Interviewer: The target is a YdhG-like domain-containing protein from Methanobacterium: MKKLPLRVDVQEYLTSYDLPQKKIALKIRKKIFDIDSDLDEEIKWNNLTYRKKRPLFGIVIHKNHINLEFWQGTLLKDPDNLIEGTGKKIRHYKIRHYKIRNEDDINIHLEDFIKQAISLDSKP

The starting nanobody, numbered sequentially, is: QVQLQESGGGLVQAGGSLKLSCTASGLTGDDKSMGWFRQIARKKREFVASIVVGYGTTNYLDSVKGRFIISRDDAKNTLYLQMNSLKPEDTAVYYCAAVDLDLLVSKESDFEYWGQGTQVTVSS

Co-folded model of the target and the binder:
Amino acid sequence: MKKLPLRVDVQEYLTSYDLPQKKIALKIRKKIFDIDSDLDEEIKWNNLTYRKKRPLFGIVIHKNHINLEFWQGTLLKDPDNLIEGTGKKIRHYKIRHYKIRNEDDINIHLEDFIKQAISLDSKP
Amino acid sequence: QVQLQESGGGLVQAGGSLKLSCTASGLTGDDKSMGWFRQIARKKREFVASIVVGYGTTNYLDSVKGRFIISRDDAKNTLYLQMNSLKPEDTAVYYCAAVDLDLLVSKESDFEYWGQGTQVTVSS
């Protein structure tokens, strides 16, 4: 598994949270970069956000869970109904999320949603 | 099961040196942080030093910086604390700690696993 460089601002951001949330958030981050190492990461709106051409998703840390918010969340194939939210609109994006309560939620379904989101970015 | 065991404590004269060791079992790989805390009589445990195993990044309590050196022998899965220029105020029980998190950490609540402690007594 490739070790990701940890920017100082990302380290400071994550250390501001308590366990278990910072541990879970870091594991989600490692999974994201394992799937696509070329993503542009920024801290926006007090969240870790990821983009290539377009905004793709963000890690949103809550007290008792983490949401991976998908900026084109209504376009994701979700036959098992694992994606939540009504599609809140920000500009032309309809945001839905996958809820992570513990490390078991970092699984093949999450990986599939991340890959789908990245694939949507390749379209004109 | 993760187990940590400290050794190397004892009595030393002010100005002297001592090297603490901590052997770890059940923790493998580079995705972890380890550290040393100390408990001065009847006080809360305080952070002394930590290391992110995979990166080698370290952090120190200001009062020990330049005197104490945290290091690790990966082959022996052993954490060290070289303590130089010891002062009577360094007298404490020293605890080894670890967490499955490769982020630079210094809060007691950031560490999941703890050793039993080893007494260091610095005589004047």

Designer: Every structure and outcome here is a model's prediction, untested by experiment.

Interviewer: The first mutant is L101I. In the binder's CDR3 loop, Leu101 rests against target Lys22, Lys23 and Leu26. True or false: it is predicted to bind less tightly than the starting design, our baseline.

Designer: False; predicted binding is roughly equal. Isoleucine reaches the same helix residues, probably because it is just as large and hydrophobic. The baseline stays.

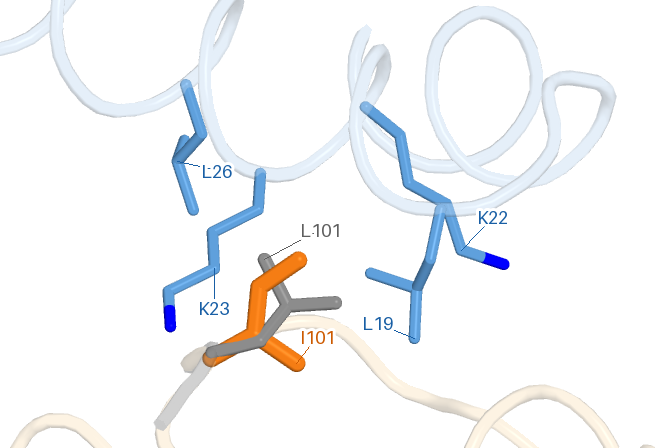
L101I beside target Leu19, Lys22, Lys23 and Leu26, with the old side chain gray, the new one orange and the target's residues blue. The close-ups each come from a single predicted structure, whose polar contacts are dashed; the text counts only contacts that most of the models share.

Interviewer: Binder Gly54, in CDR2, grazes target Lys3, while Asp100, in CDR3, forms a salt bridge with target Lys23. Will G54R+D100Y engage the target more strongly?

Designer: Yes, more strongly in the model, and this becomes the baseline. Tyr100's backbone hydrogen-bonds to target Lys23, but two salt bridges to that lysine vanish, and Arg54 sits near the like charges of target Lys3 and Lys30. The contacts don't explain the gain.

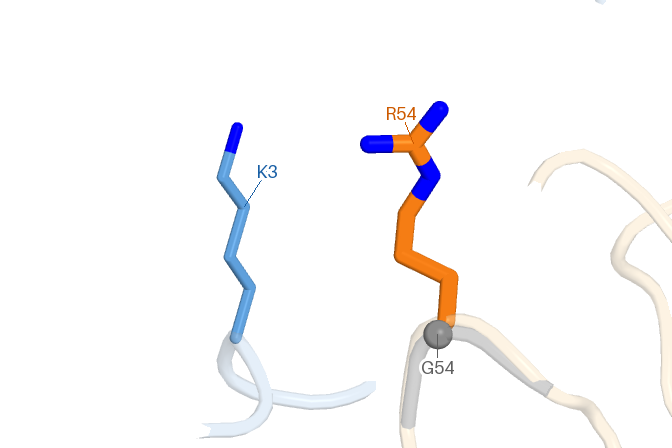
G54R beside target Lys3.

Interviewer: Binder Leu103, in CDR3, nestles against target Leu14, Thr15, Lys22 and Leu26. How does L103V alter the interaction?

Designer: The predicted interaction is greatly diminished, with no reliable binding pose. Valine is probably too short to span this patch.

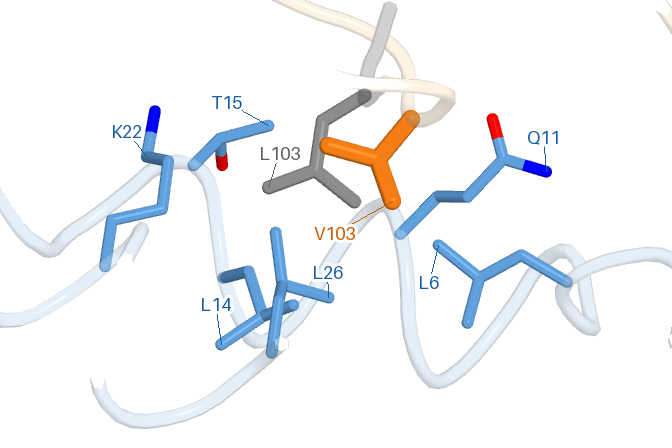
L103V amid target Leu14, Thr15, Lys22 and Leu26.

Interviewer: Binder Asp102 makes a salt bridge with target Lys30. Tell me whether D102L improves affinity.

Designer: No, predicted affinity drops sharply, and the model cannot place the binder with confidence. Leucine likely gives up the charge pair without supplying anything in its place.

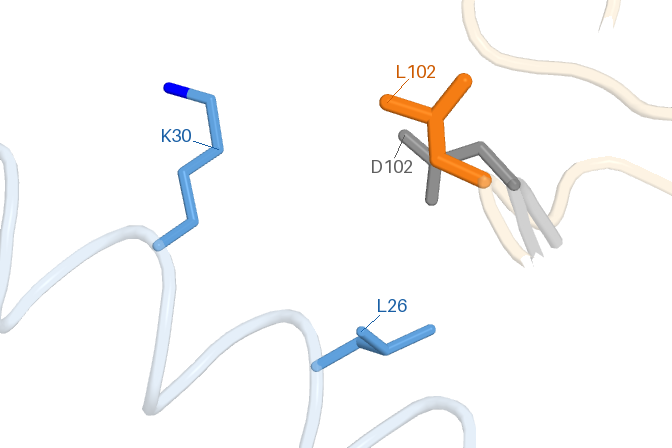
D102L near target Leu26 and Lys30.

Interviewer: Binder Tyr55, in CDR2, lies along target Lys3, Leu4 and Pro5, and Leu101 touches target Lys22 and Lys23. True or false: Y55L+L101A weakens binding.

Designer: True, it is predicted to bind far less tightly, without a dependable pose. Both substitutions shrink side chains that touch the target, so either could be responsible.

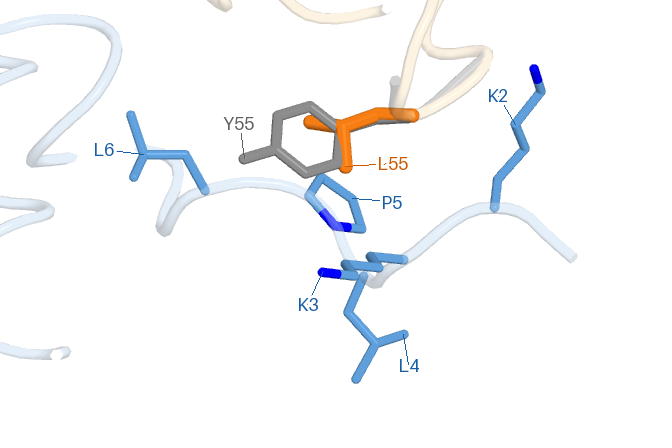
Y55L, laid onto the earlier design's pose, beside target Lys3, Leu4 and Pro5.

Interviewer: Binder Tyr100 has its backbone hydrogen bond to target Lys23, and Leu103 sits against target Leu14, Thr15, Lys22 and Leu26. Will Y100E+L103F strengthen the hold?

Designer: No, the modelled hold is much weaker and the pose uncertain. Phenylalanine may be too bulky for leucine's spot, though the pair doesn't isolate it.

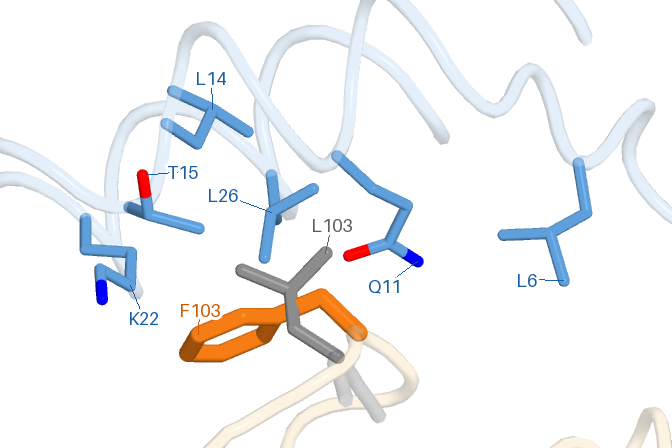
L103F amid target Leu14, Thr15, Lys22 and Leu26.

Interviewer: Binder Arg54 is near target Lys3 and Lys30, and Asp102 pairs with that same Lys30. What does R54G+D102Y do to the interaction?

Designer: It is predicted to diminish, again with no trustworthy pose. Losing the salt bridge could matter here, as could glycine loosening CDR2.

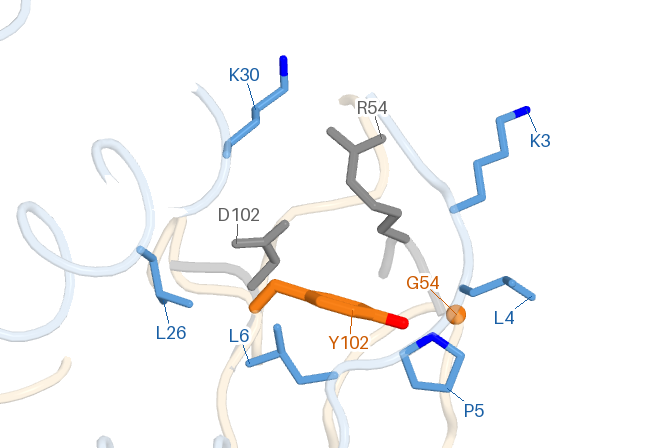
R54G+D102Y near target Lys3, Leu4, Leu26 and Lys30.

Interviewer: Binder Tyr55 covers target Lys3 through Pro5, and Asp110, in CDR3, forms a salt bridge with target Lys22. Does Y55I+D110N improve affinity?

Designer: No, computed affinity falls steeply, and no convincing pose emerges. An aromatic ring and a charge pair go together, so the cost could lie with either.

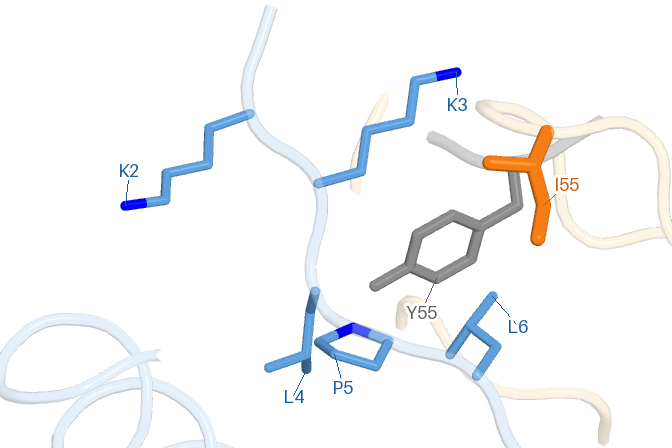
Y55I beside target Lys3, Leu4 and Pro5.

Interviewer: Binder Arg54 still sits close to target Lys3 and Lys30. True or false: R54Q binds less tightly than the baseline.

Designer: False; binding is expected to be about equal. Gln54 leans on target Lys3 with a hydrogen bond between their backbones, and binder Tyr55 gains target Leu6. Positive charge seems unnecessary here. The baseline keeps arginine.

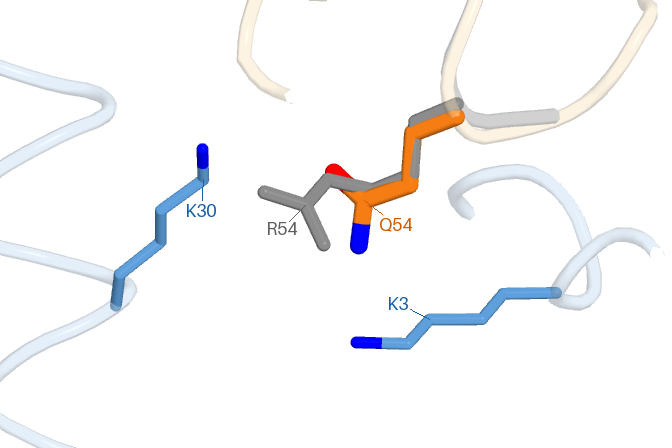
R54Q near target Lys3 and Lys30.

Interviewer: Next is Y100E+L101I+L104D+F111L, all in CDR3. Binder Tyr100 bonds to target Lys23, Leu101 touches target Lys22 and Lys23, and Leu104 contacts target Gln11, including a backbone hydrogen bond. Phe111 has no lasting contact. Will this mutant engage more strongly?

Designer: Yes, by prediction, and all four carry forward. Ile101 adds target Leu26, Asp104 keeps both links to target Gln11, and Glu100 and Leu111 only brush the target. Binder Glu112 regains a salt bridge with target Lys23, while binder Val99 and Tyr55 pick up target Leu19 and Leu6. Extra negative charge may suit this lysine-rich face, but no single substitution can be credited.

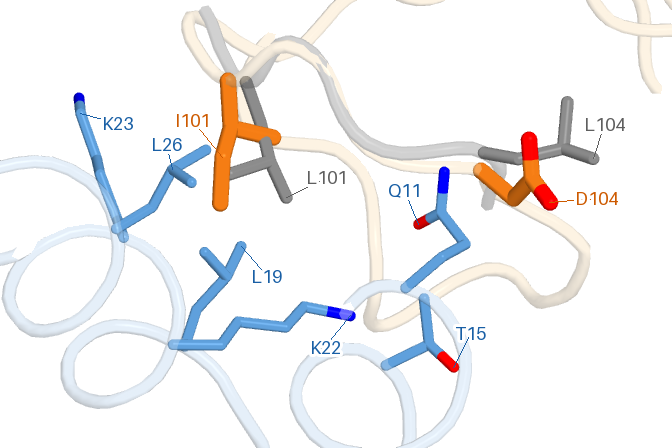
L101I+L104D near target Gln11, Lys22, Lys23 and Leu26.

Interviewer: Binder Ile101 now meets target Lys22, Lys23 and Leu26, and Asp104 holds target Gln11. State how I101L+D104L alters the interaction.

Designer: It is diminished in the model. Leu101 keeps the same partners, but Leu104 lacks the backbone hydrogen bond, and binder Val53 and Asp74 let go of target Lys2. Those distant losses suggest a shift in how the binder sits.

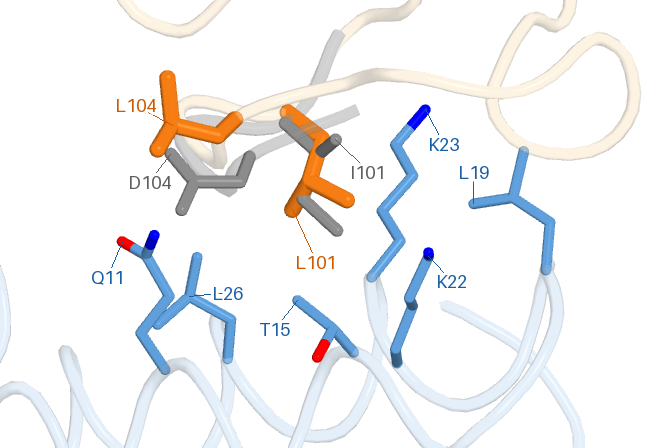
I101L+D104L near target Gln11, Lys22, Lys23 and Leu26.

Interviewer: Binder Asp104 touches target Gln11 and bonds to it through the backbone. Tell me whether D104Y improves affinity.

Designer: Yes, predicted affinity improves greatly, giving a new baseline. Tyr104 retains both contacts. Binder Val52 and Thr57 now reach target Leu6, and Tyr55 hydrogen-bonds to the backbone of target Leu4, although binder Asp31 loses its salt bridge to target Lys30. The ring may help seat CDR2 against the target's N-terminal loop.

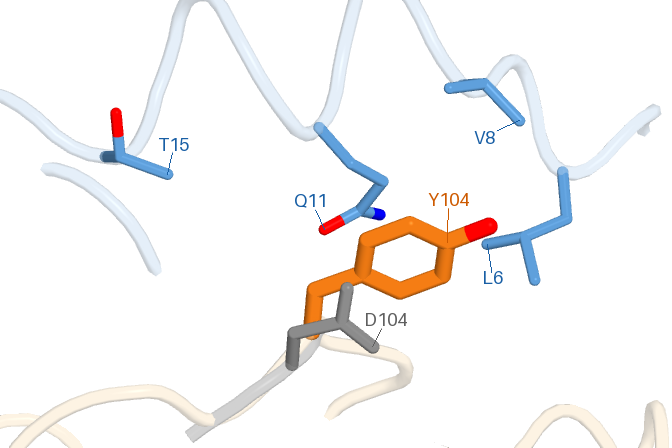
D104Y near target Leu6, Val8, Gln11 and Thr15.

Interviewer: Binder Asp102 now makes only a backbone hydrogen bond to target Gln11, and Ser106, also in CDR3, skims target Thr15. True or false: D102Y+S106K binds less tightly.

Designer: False; it is predicted to bind more tightly and becomes the baseline. Tyr102 keeps that bond, presses on target Leu4 and Leu26, and hydrogen-bonds to the latter's backbone. Lys106 hardly reaches target Glu12. The contacts point toward tyrosine, without isolating it. Unlike in the earlier D102Y mutant, Arg54 stays and Asp102 has no salt bridge to give up, which may explain the difference.

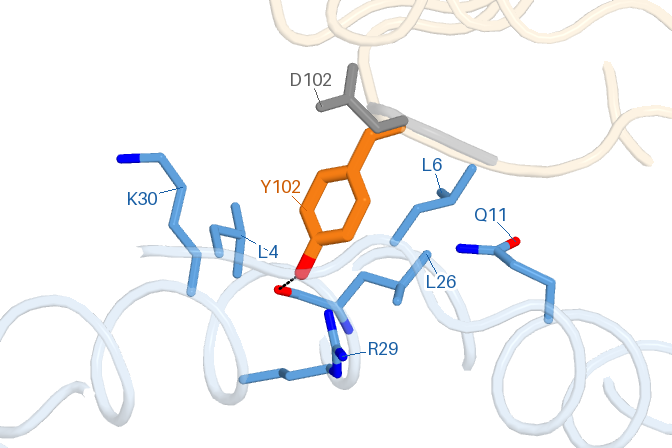
D102Y among target Leu4, Gln11, Leu26 and Lys30.

Interviewer: Binder Ile101 lies against target Lys23, Leu26 and Lys27, while Lys106 is at the fringe by target Glu12. Will I101L+K106Y bind more strongly?

Designer: No, far less strongly in the prediction. Leu101 trades target Lys27 for Lys22, and Tyr106 finds no stable partner. Binder Tyr102 loses its bond to target Gln11, and Tyr104 leaves target Val8. Isoleucine's branching may help position this loop, though the effect of K106Y can't be separated.

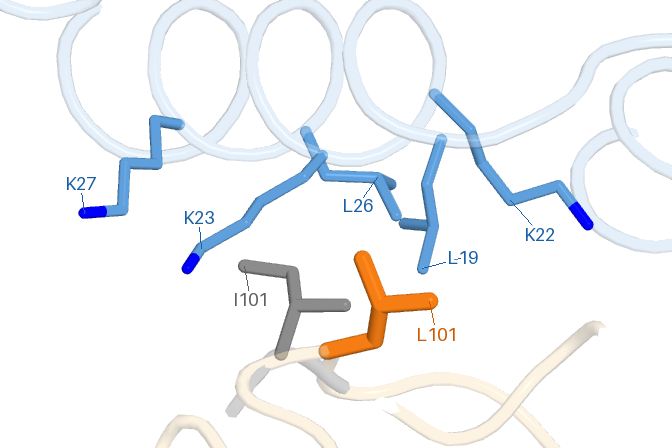
I101L beside target Lys22, Lys23, Leu26 and Lys27.

Interviewer: Binder Tyr104 spans target Leu6, Val8 and Gln11, and Ile101 touches target Lys23, Leu26 and Lys27. How does I101L+Y104L change the interaction?

Designer: The computed interaction is greatly diminished. Leu104 keeps only target Gln11, and Leu101 moves from target Lys27 toward Leu19 and Lys22. Losing the ring's broad coverage is a plausible cause, though I101L may contribute.

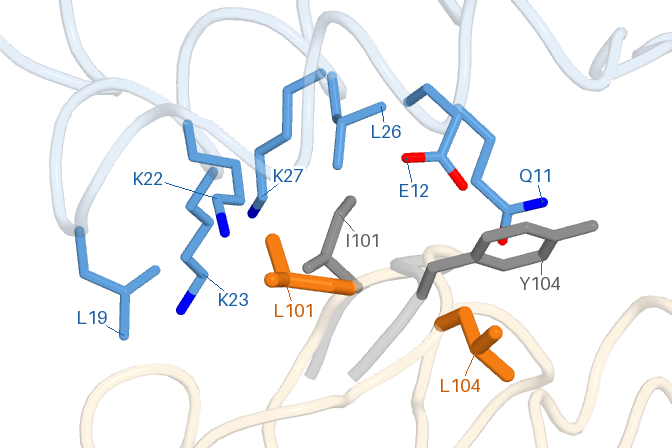
I101L+Y104L near target Gln11, Leu19, Lys22 and Lys27.

Interviewer: Binder Leu103 contacts target Lys22 and Leu26, and Glu112, in CDR3, forms a salt bridge with target Lys23. Does L103W+E112G improve affinity?

Designer: No, expected affinity drops heavily. Trp103 touches much more, including target Leu6, Val10, Gln11 and Arg29, but Gly112 forfeits the salt bridge, and binder Ile101, Tyr102 and Tyr104 each lose a contact. The large ring may displace its neighbors, or the missing charge may matter more.

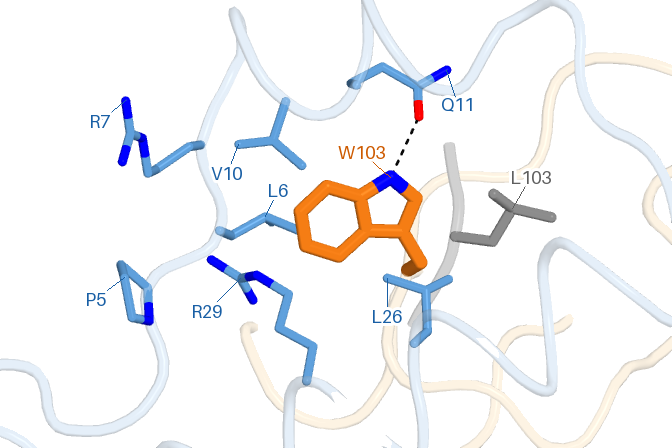
L103W amid target Leu6, Val10, Gln11, Leu26 and Arg29.

Interviewer: Binder Asp110 pairs with target Lys22. True or false: D110S binds less tightly.

Designer: True, far less tightly by prediction. Ser110 only grazes target Asp18, Leu19 and Lys22, and binder Leu103 also loses that lysine. As a lone substitution, this suggests the salt bridge anchors CDR3.

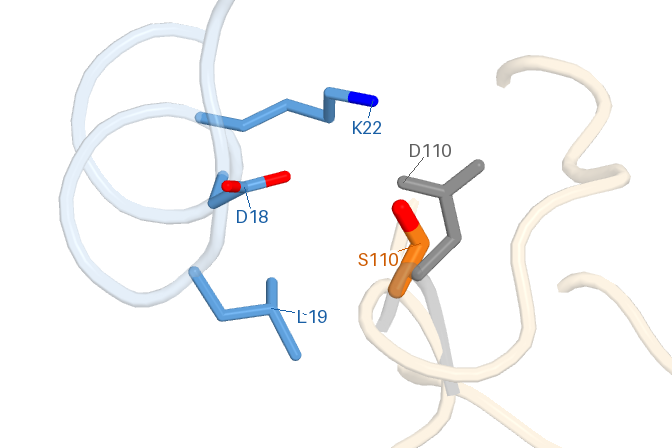
D110S near target Asp18, Leu19 and Lys22.

Interviewer: Which design comes out best overall?

Designer: The baseline carrying G54R+D100E+L101I+D102Y+L104Y+S106K+F111L relative to the start. It is predicted to bind far better than the starting nanobody, with a confidently modelled interface. Its sequence is: QVQLQESGGGLVQAGGSLKLSCTASGLTGDDKSMGWFRQIARKKREFVASIVVRYGTTNYLDSVKGRFIISRDDAKNTLYLQMNSLKPEDTAVYYCAAVEIYLYVKKESDLEYWGQGTQVTVSS

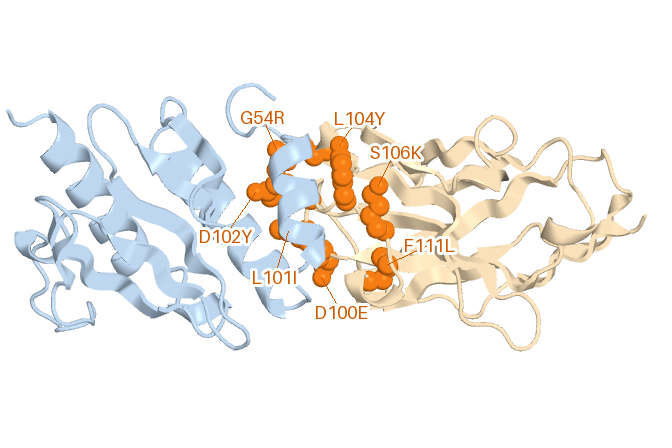
The final complex, with the target pale blue, the binder pale orange and side chains that differ from the start as orange spheres.

Interviewer: What does this target want from a binder?

Designer: The predictions favor a hydrophobic and aromatic CDR3 core with acidic residues beside it. Binder Ile101 and Leu103 cover the target helix around Leu26. Tyrosine at binder position 104 covers target Leu6, Val8 and Gln11, and is the clearest single gain. With it present, tyrosine at 102 fits between target Leu4 and Leu26. In CDR2, Tyr55 and Thr57 hold the target's N-terminal loop, while position 54 accepts arginine or glutamine.

Around that core, binder Asp110 and Glu112 pair with target Lys22 and Lys23, and binder Lys107 with target Asp18.

The predictions argue most directly against shortening binder Leu103 or removing the charge of Asp110. They also disfavor enlarging Leu103, replacing Tyr55 or Glu112, and returning to leucine at 101 or 104 in the later designs, though that evidence comes from paired substitutions.